Engineer: The target is the C-terminal domain-containing large ribosomal subunit protein bL12 from Chloroflexota.

Target sequence: MPTEAEFLALQSRVSELEDRLQFLYRRLGIDYADPGSDPALSSQFQDALRRGNKIEAIKIYRESTGVGLAEAKRAVDEIEVRLGH

Starting binder sequence: GLSEEEAAERALIEAARFIKREVGGDVGELSEEDVDELARGMFRNYPGLSPEERAEYMFELMAGDAAEEMSPERRARLLAEIRRIARRWRRRAR

A model of the two together, with the target as the first chain:
């Protein structure tokens, strides 16, 4: 089992790698959805929900996951409940 | 009558329901209540857009990849009808 210190270090490393990947995608001009990315963890997605803009949240979710509108709507509704918005 | 705001909201809901019917597939799986909720959200969250612009954005949101897969003629026909529905608010207002 990882210690708390090891867990926090791993979280920091993951965040750093994500930043590097996003930087590379912007430099290369690639519009690419990261298959391992959870849209609910995206700052853009969470900002949209905090502002009450479910339309933008659904759009971000679809762009990240490639799913259809009905599935995206259901997922965003569940996330909204989970996050208490 | 309806206020201008109420008429515009009803027109956007009508446009969204039309989109659900015409696009079908995954979009057709949404309930009419979900479609109405999305339309009200579009109306509420984008007050700077014209009725036609909201309806066009509604089409972009709802149709997604299906809009790219349909023929250019069908896409143009649907957009023209969506814009016409959105403009109905002018006749209901006053």
């Amino acid at each position: 089992m990882p210690t708390e210190a090891e867990f926090l270090a791993l979280q920091s490393r993951v965040s750093e790698l994500e930043d590097r990947l996003q930087f590379l995608y912007r430099r290369l001009g690639i519009d690419y959805a990261d298959p391992g990315s959870d849209p609910a963890l995206s700052s853009q997605f969470q900002d949209a929900l905090r502002r009450g803009n479910k339309i933008e949240a659904i759009k971000i979710y679809r762009e990240s996951t490639g799913v259809g509108l009905a599935e995206a709507k259901r997922a965003v509704d569940e996330i909204e409940v989970r996050l208490g918005h | 009558g309806l206020s201008e705001e109420e008429a515009a909201e009803r027109a956007l809901i009508e446009a969204a329901r039309f989109i659900k019917r015409e696009v079908g597939g995954d979009v057709g799986e949404l309930s009419e209540e979900d479609v109405d909720e999305l339309a009200r959200g579009m109306f509420r969250n984008y007050p700077g857009l014209s009725p036609e612009e909201r309806a066009e954005y509604m089409f972009e949101l709802m149709a997604g990849d299906a809009a790219e897969e349909m023929s250019p003629e069908r896409r143009a026909r649907l957009l023209a009808e969506i814009r016409r529905i959105a403009r109905r608010w002018r006749r209901r207002a006053r």

The structures, and every verdict on whether a mutation helps or hurts binding, come from computation rather than measurement. The first round makes two mutations in the binder, aspartate 26 to glutamate and leucine 38 to lysine. How does the pair do?

Analyst: It scores far below the baseline, so the starting design stays. In that design Asp26, in a loop, hydrogen-bonds to the backbone of the target's Leu69 and Ala70 and sits against Gly68. Leu38, on the binder's second helix, covers the target's Ile55, Leu69 and Lys73. The model of the variant is too uncertain to show new contacts. A likely problem is that Lys38 brings a positive charge close to the target's Lys73, but the round cannot separate the two mutations.

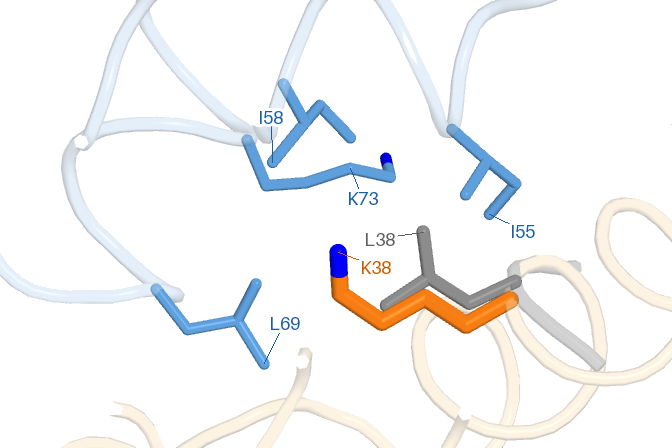
Leucine 38 to lysine, laid onto the earlier design's pose, with the old side chain in gray, the new one in orange and target residues Ile55, Ile58, Leu69 and Lys73 in blue. Each close-up shows one of several predicted models, with close polar atoms joined by dashes; the description keeps to bonds found in a majority of the models.

Engineer: Next come tyrosine 46 to phenylalanine, in a loop, and tyrosine 57 to leucine, on the third helix. What changes?

Analyst: The double mutant underperforms the baseline in silico and is not kept. Tyr46 hydrogen-bonds to the target's Asn53 and rests on Ile55, while Tyr57 makes only light contact with Lys59. No dependable pose exists for the variant. Phenylalanine lacks tyrosine's hydroxyl, so losing the bond to Asn53 may be part of the cost, though Tyr57 changes too.

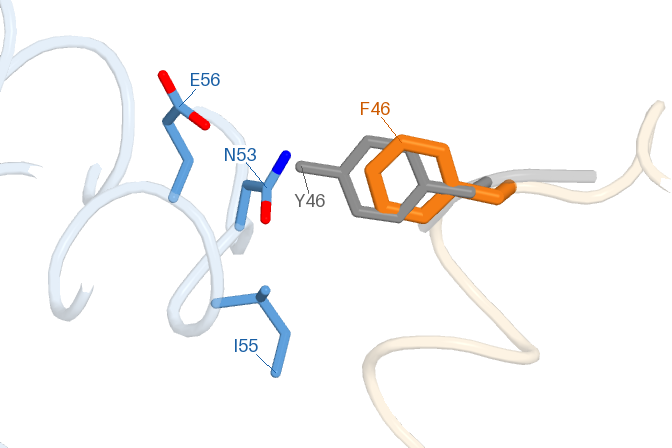
Tyrosine 46 to phenylalanine, shown with target residues Asn53, Ile55 and Glu56.

Engineer: This round pairs glutamate 37 to isoleucine, on helix 2, with glycine 64 to alanine, in a loop. Does the interface accept them?

Analyst: Together they are expected to reduce affinity, and the baseline holds. Glu37 forms salt bridges with the target's Lys54 and Lys73, despite having the like-charged Asp77 close by. Gly64 only grazes Arg62. The variant's contacts can't be read with confidence, but isoleucine has no charge with which to answer two lysines, which probably hurts.

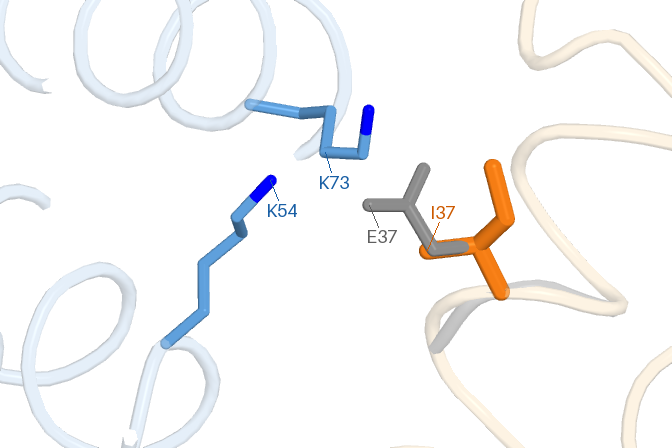
Glutamate 37 to isoleucine, laid onto the earlier design's pose, near target residues Lys54 and Lys73.

Engineer: Suppose position 37 becomes aromatic instead: glutamate 37 to tyrosine, along with aspartate 26 to histidine.

Analyst: That version falls far below the baseline and is dropped. The starting contacts are the ones already described: Glu37 bridges Lys54 and Lys73, and Asp26 bonds to the backbone of Leu69 and Ala70. The prediction gives no trustworthy picture of what replaces them. Both mutations remove a negative side chain from a site with several basic residues, a plausible reason for the large drop, but their shares are unknown.

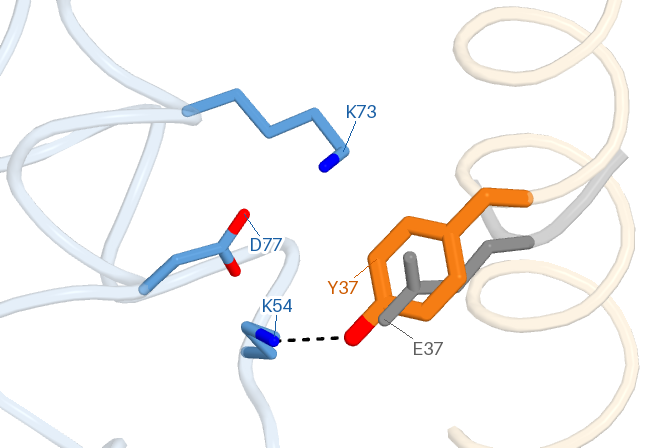
Glutamate 37 to tyrosine, with target residues Lys54, Lys73 and Asp77.

Engineer: And a small polar residue there? The round combines glutamate 37 to threonine with glutamate 29 to arginine, in the loop.

Analyst: It scores below the baseline, which remains unchanged. Glu29 has only a marginal contact with the target's Ala70, whereas Glu37 holds the two lysine salt bridges. The new contacts are unresolved. Threonine is polar but uncharged, so it can't restore those bridges; whether Arg29 adds to the loss is an open question.

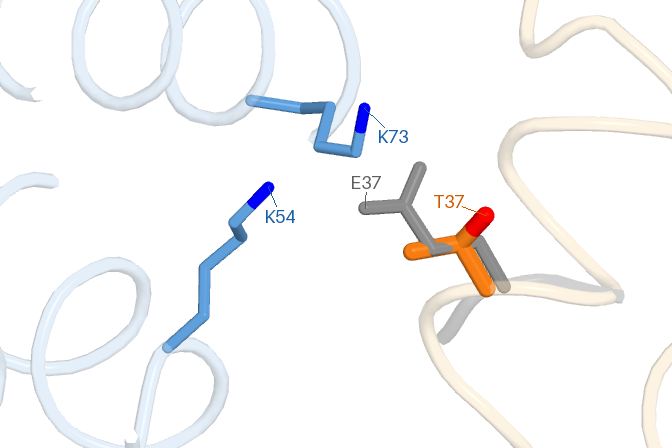
Glutamate 37 to threonine, beside target residues Lys54 and Lys73.

Engineer: Now a single mutation on helix 3, leucine 61 to aspartate. The target's Lys59 is nearby. Is a charge useful there?

Analyst: Not by this prediction: the mutant underperforms, and Leu61 stays. Leu61 lies against the target's Ile55, and its backbone hydrogen-bonds to Arg62. Asp61 keeps the backbone bond and gains a salt bridge with Lys59, but gives up the contact with Ile55. Elsewhere, Asn45 loses its bond to the backbone of Gly52, and Tyr46 loses both Asn53 and Ile55. The new salt bridge apparently doesn't repay the loss of greasy contact.

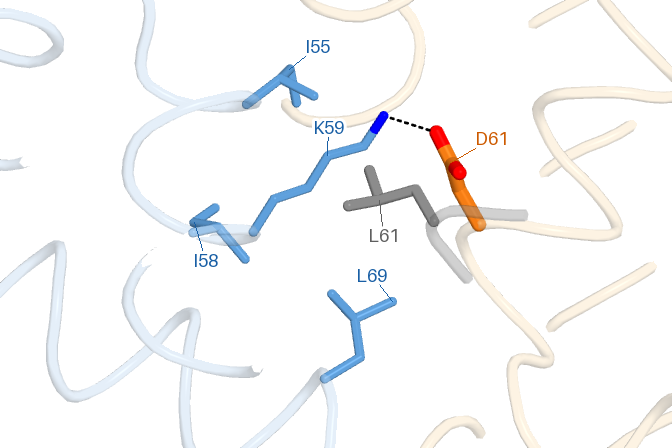
Leucine 61 to aspartate, with target residues Ile55, Ile58, Lys59 and Leu69.

Engineer: Aspartate 26 to glycine is tested alone. That removes the whole side chain. What happens?

Analyst: Almost nothing: it scores level with the baseline, which is retained. Gly26 has no lasting contact with the target, so the bonds to the backbone of Leu69 and Ala70 and the contact with Gly68 all go. Leu61 picks up a contact with Leu69, which may offset part of the loss. Asp26's contacts look less essential than they appear on paper.

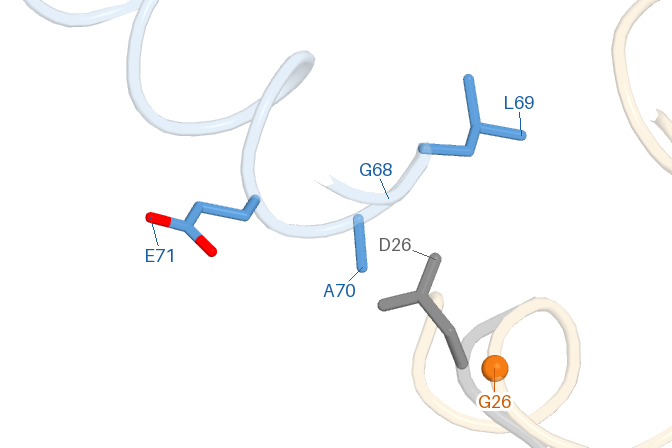
Aspartate 26 to glycine, with target residues Gly68, Leu69, Ala70 and Glu71.

Engineer: Back to position 38, with leucine 38 to tyrosine as the only mutation.

Analyst: This one outperforms the baseline in silico and becomes the new baseline. Leu38 touches Ile55, Leu69 and Lys73; Tyr38 keeps the first two and exchanges Lys73 for Ile58. Val27 now reaches Leu69, and Met42 reaches Ile55. There are losses too: Asn45's bond to the Gly52 backbone, Tyr46's to Asn53, and Leu61's contact with Ile55. The larger aromatic side chain probably suits this hydrophobic patch.

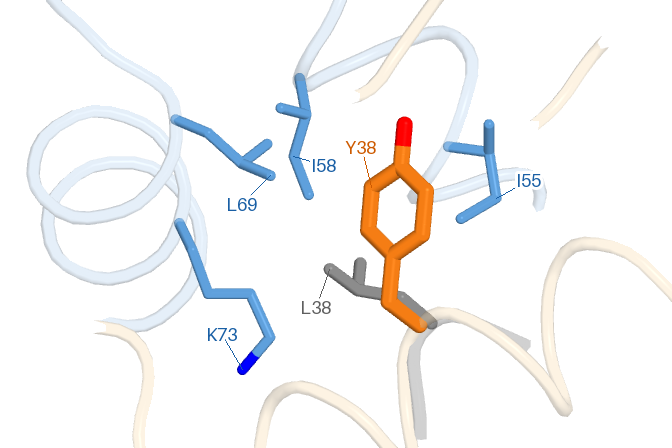
Leucine 38 to tyrosine, with target residues Ile55, Ile58, Leu69 and Lys73.

Engineer: With Tyr38 in place, the next round takes valine 27 to methionine, in the loop, and methionine 62 to valine, on helix 3.

Analyst: Predicted binding drops sharply, and neither mutation is carried forward. In the baseline both residues lean on the target's Leu69, and the backbone of Met62 also hydrogen-bonds to Arg62. The variant has no pose firm enough to compare. The known contacts don't explain so large a fall, nor do they say which mutation matters more.

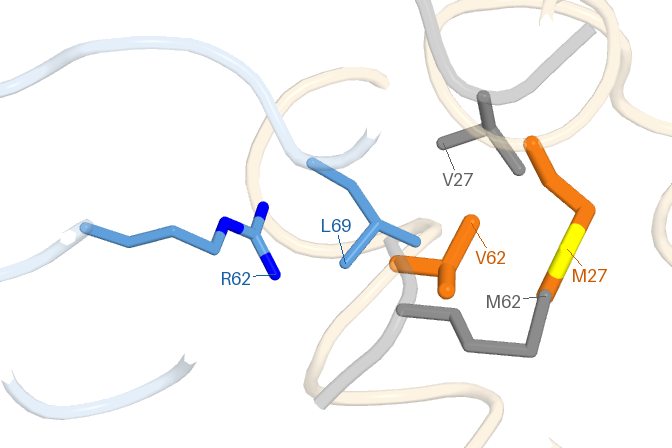
Valine 27 to methionine and methionine 62 to valine, with target residues Arg62 and Leu69.

Engineer: Position 61 returns, this time staying hydrophobic: leucine 61 to phenylalanine, alone.

Analyst: It is expected to reduce affinity severely, so leucine stays. In this baseline Leu61 rests on the target's Lys59 and keeps its backbone bond to Arg62. What Phe61 would touch is not reliably modelled. Phenylalanine is bulkier, and may be too much alongside Tyr38.

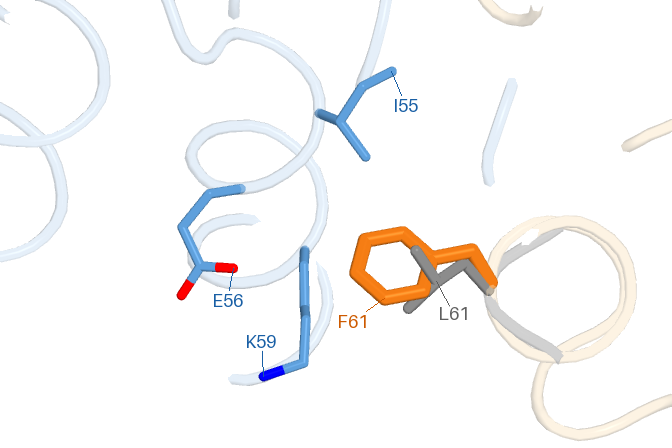
Leucine 61 to phenylalanine, laid onto the earlier design's pose, with target residues Ile55, Glu56 and Lys59.

Engineer: Then valine 27 to proline, in the loop, together with glycine 41 to asparagine, on helix 2.

Analyst: The pair scores above the baseline, and both mutations are kept. Pro27 has a weaker hold on Leu69 than Val27 does. Gly41 barely meets Ile55, whereas Asn41 sits against both Lys54 and Ile55. Asp26 also gains a salt bridge with Arg62, Glu37 a contact with Lys73, and Asn45 a bond to the Gly52 backbone. Asparagine supplies a side chain where glycine has none, a plausible source of the gain, but proline's effect isn't isolated.

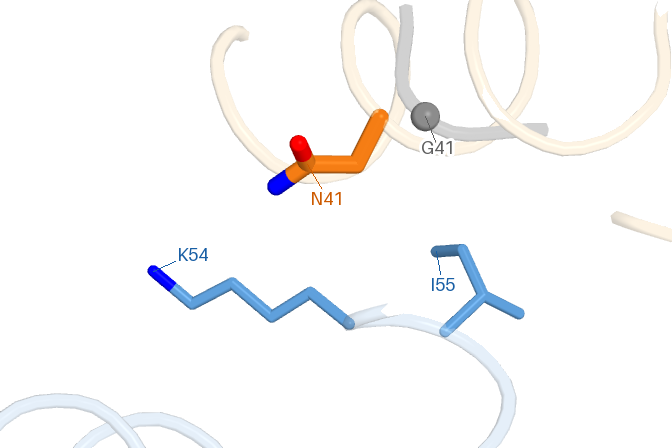
Glycine 41 to asparagine, with target residues Lys54 and Ile55.

Engineer: From that baseline, the mutations are leucine 30 to isoleucine, in the loop, and asparagine 45 to glutamate, on helix 2.

Analyst: They land far below it, and the baseline is unchanged. Leu30 covers the target's Leu69 and Ala70. Asn45's side chain bonds to the backbone of Gly52, Lys54 and Ile55, and also touches Asn53 and Ile55. No confident structure shows what survives. Glutamate replaces a neutral amide with a charge, which may disrupt that bonding, but the isoleucine could contribute as well.

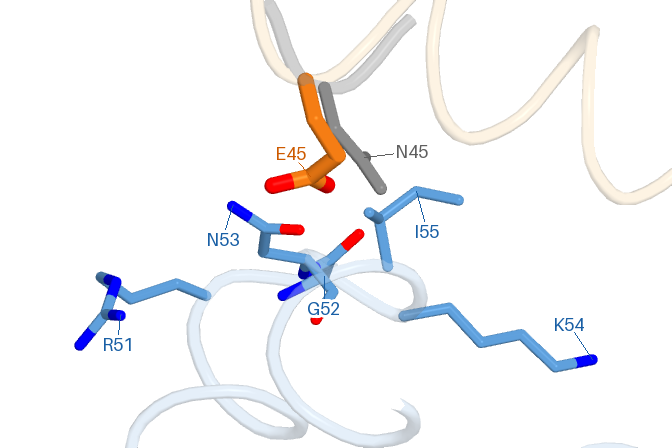
Asparagine 45 to glutamate, laid onto the earlier design's pose, with target residues Arg51, Gly52, Asn53, Lys54 and Ile55.

Engineer: Now two positions move at once: tyrosine 38 back to leucine, and leucine 61 to phenylalanine.

Analyst: The combination outperforms the baseline and replaces it. Tyr38 covers Ile55, Ile58 and Leu69; Leu38 covers Lys54, Ile55 and Lys73. Phe61 takes over Ile58 and Leu69, adds Ile55 and keeps Lys59, though the backbone bond to Arg62 goes. Asn41 gains bonds to the backbone of Gly52 and Lys54, and Asp26 one to that of Ala70. Against that, Asp26 loses its Arg62 salt bridge, Glu37 its contact with Lys73, and Asn45 its bond to the Lys54 backbone. Perhaps the patch has room for one large aromatic, supplied here from position 61.

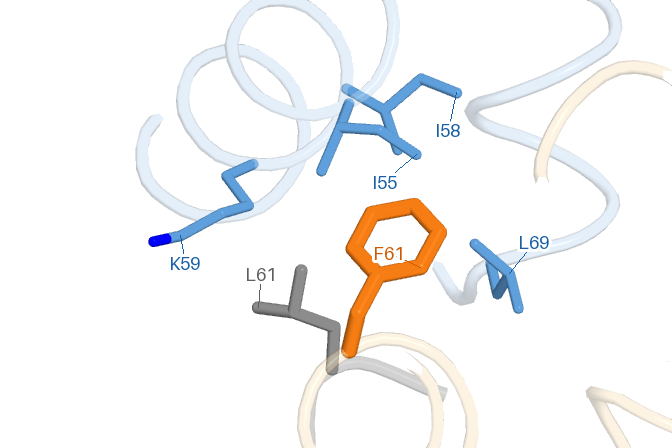
Leucine 61 to phenylalanine, with target residues Ile55, Ile58, Lys59 and Leu69.

Engineer: Next, aspartate 34 to glutamine, on helix 2, and tyrosine 46 to arginine, in the loop.

Analyst: This round scores below the baseline, and both residues revert. Asp34 has a salt bridge with the target's Lys73, near like-charged Asp77; Gln34 still touches Lys73 but, being neutral, loses the bridge. Tyr46 bonds to Asn53 and lies against Asn53 and Ile55, while Arg46 finds no stable partner. Leu38 also loses Lys54. Either mutation could account for the decline.

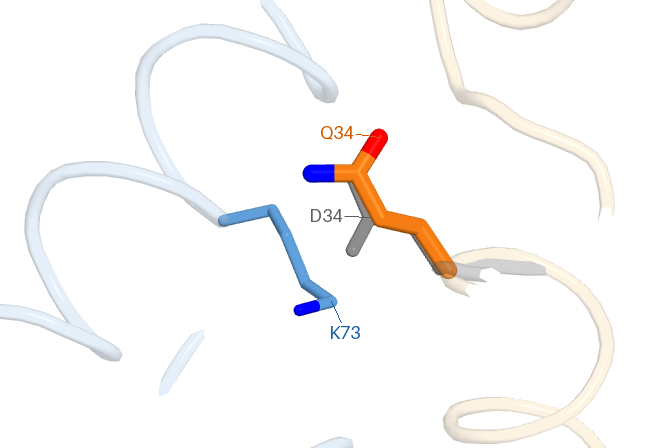
Aspartate 34 to glutamine, with target residue Lys73.

Engineer: Asparagine 41 to glutamine, alone, is a small step. Does the extra length matter?

Analyst: It seems to: the mutant is expected to reduce affinity, and Asn41 stays. Asn41's side chain bonds to the backbone of Gly52, Lys54 and Ile55. Gln41 still touches Lys54 and Ile55 but keeps only the Lys54 bond. Leu38 loses Lys54, and Tyr46 loses its contact with Asn53. The longer side chain appears to fit this spot less well.

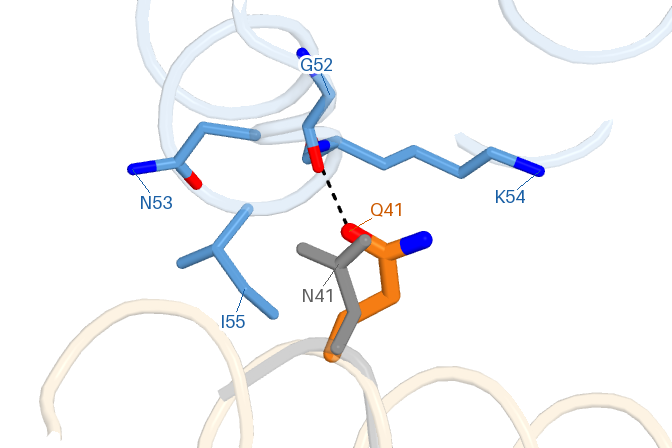
Asparagine 41 to glutamine, with target residues Gly52, Asn53, Lys54 and Ile55.

Engineer: What about proline 27 back to valine, with aspartate 34 to glutamate?

Analyst: The result is a tie, so the baseline is not replaced. Val27 makes fuller contact with Leu69 than Pro27 does. Glu34 still touches Lys73, but its salt bridge moves to Arg74, and Asp77 remains close. The backbone of Glu29 gains a bond to Arg74, while Asp26 loses its contact with Leu69 and Leu38 its contact with Lys54. Glutamate keeps the negative charge, which may be why little changes.

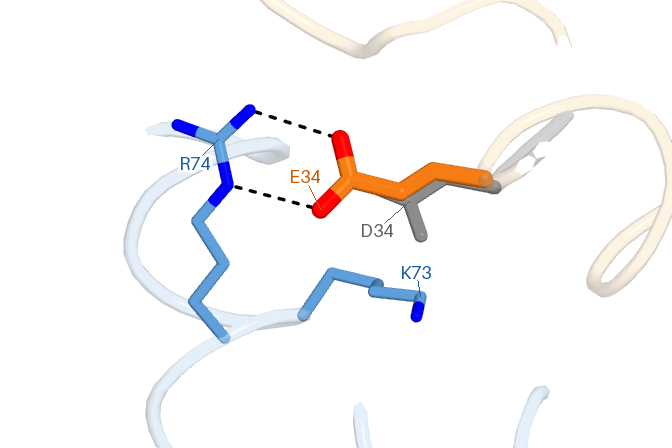
Aspartate 34 to glutamate, with target residues Lys73 and Arg74.

Engineer: Glutamate 37 to aspartate keeps the charge too. It comes with asparagine 41 to glutamine.

Analyst: The pair underperforms the baseline and is rejected. Asp37 retains the salt bridges with Lys54 and Lys73 and adds a contact with Lys73. Gln41 touches Lys54 and Ile55 but has none of Asn41's backbone bonds. Asp26 gains a salt bridge with Arg62, and Asn45 a bond to the Lys54 backbone; Leu38 loses both Lys54 and Ile55, and Tyr46 loses Asn53. Since glutamine 41 scores below the baseline by itself, the aspartate can't be blamed with any certainty.

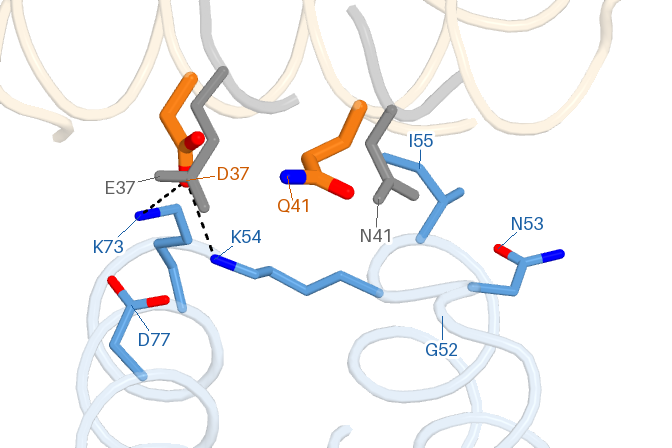
Glutamate 37 to aspartate and asparagine 41 to glutamine, with target residues Gly52, Asn53, Lys54, Ile55, Lys73 and Asp77.

Engineer: Leucine 38 to tyrosine comes round again, now with Phe61 present. Does it repeat its earlier result?

Analyst: No, it scores far below the baseline, and Leu38 stays. Leu38 touches Lys54, Ile55 and Lys73; Tyr38 keeps Lys73 and gains Ile58 and Leu69, but gives up the other two. Phe61 gains a backbone bond to Arg62 and loses Lys59, Tyr57 loses its hydrogen bond to Lys59, and Tyr46 loses Ile55. As in the earlier round that puts Tyr38 and Phe61 together, two bulky aromatics seem to be one too many.

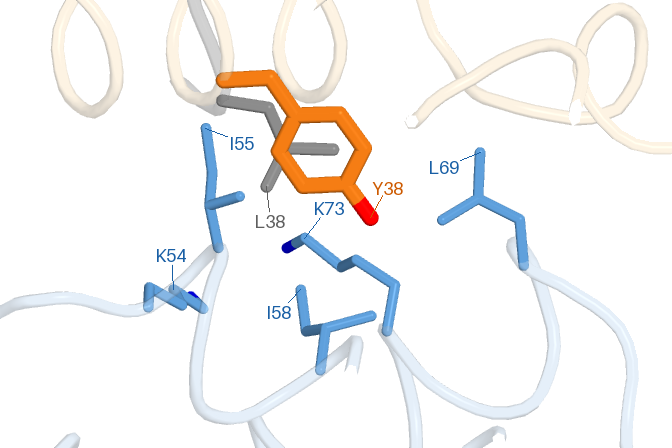
Leucine 38 to tyrosine, with target residues Lys54, Ile55, Ile58, Leu69 and Lys73.

Engineer: Which design is best overall, and what does it say about this target?

Analyst: The best is the one that combines Pro27, Asn41 and Phe61 with the original Leu38. It scores far above the starting design, with a confidently predicted interface.

Final binder sequence: GLSEEEAAERALIEAARFIKREVGGDPGELSEEDVDELARNMFRNYPGLSPEERAEYMFEFMAGDAAEEMSPERRARLLAEIRRIARRWRRRAR

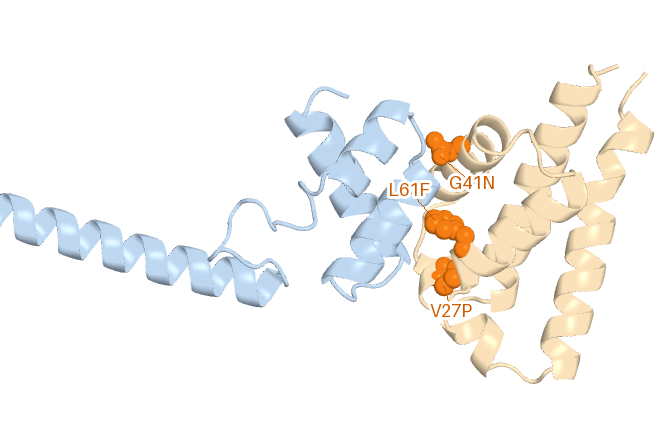
The whole final complex, with the target in pale blue, the binder in pale orange and the side chains that differ from the start as orange spheres.

Engineer: What should a binder for this site carry, and what should it avoid?

Analyst: The predictions favor a hydrophobic core over Ile55, Ile58 and Leu69, with one large aromatic in it. Phe61 with Leu38 does best, and Tyr38 with Leu61 also works, but Tyr38 with Phe61 fails badly both times. A charge in this core looks unwise: aspartate at 61 scores lower alone, and lysine at 38 does so in a pair.

Around the core, the basic residues favor acids. Glu37 faces Lys54 and Lys73, and every round that replaces it scores lower, though always with a second mutation. At 34, the round with glutamate holds level and the one with glutamine falls, again in pairs. Asp26 is more negotiable, since glycine there costs almost nothing.

Along the target's 52 to 55 stretch, short amides look best. Asn41 beats glutamine in a direct test, and Asn45 is worth keeping, though its only replacement, glutamate, is tested alongside another change. Tyr46 also merits keeping, for its bond to Asn53 and its contact with Ile55, with the same caution. Position 27 seems tolerant of valine or proline, while the methionine round, which also alters Met62, does very poorly. Leu30 and Met62 both contact Leu69, but neither is tested alone, so leaving them as they are is the cautious choice.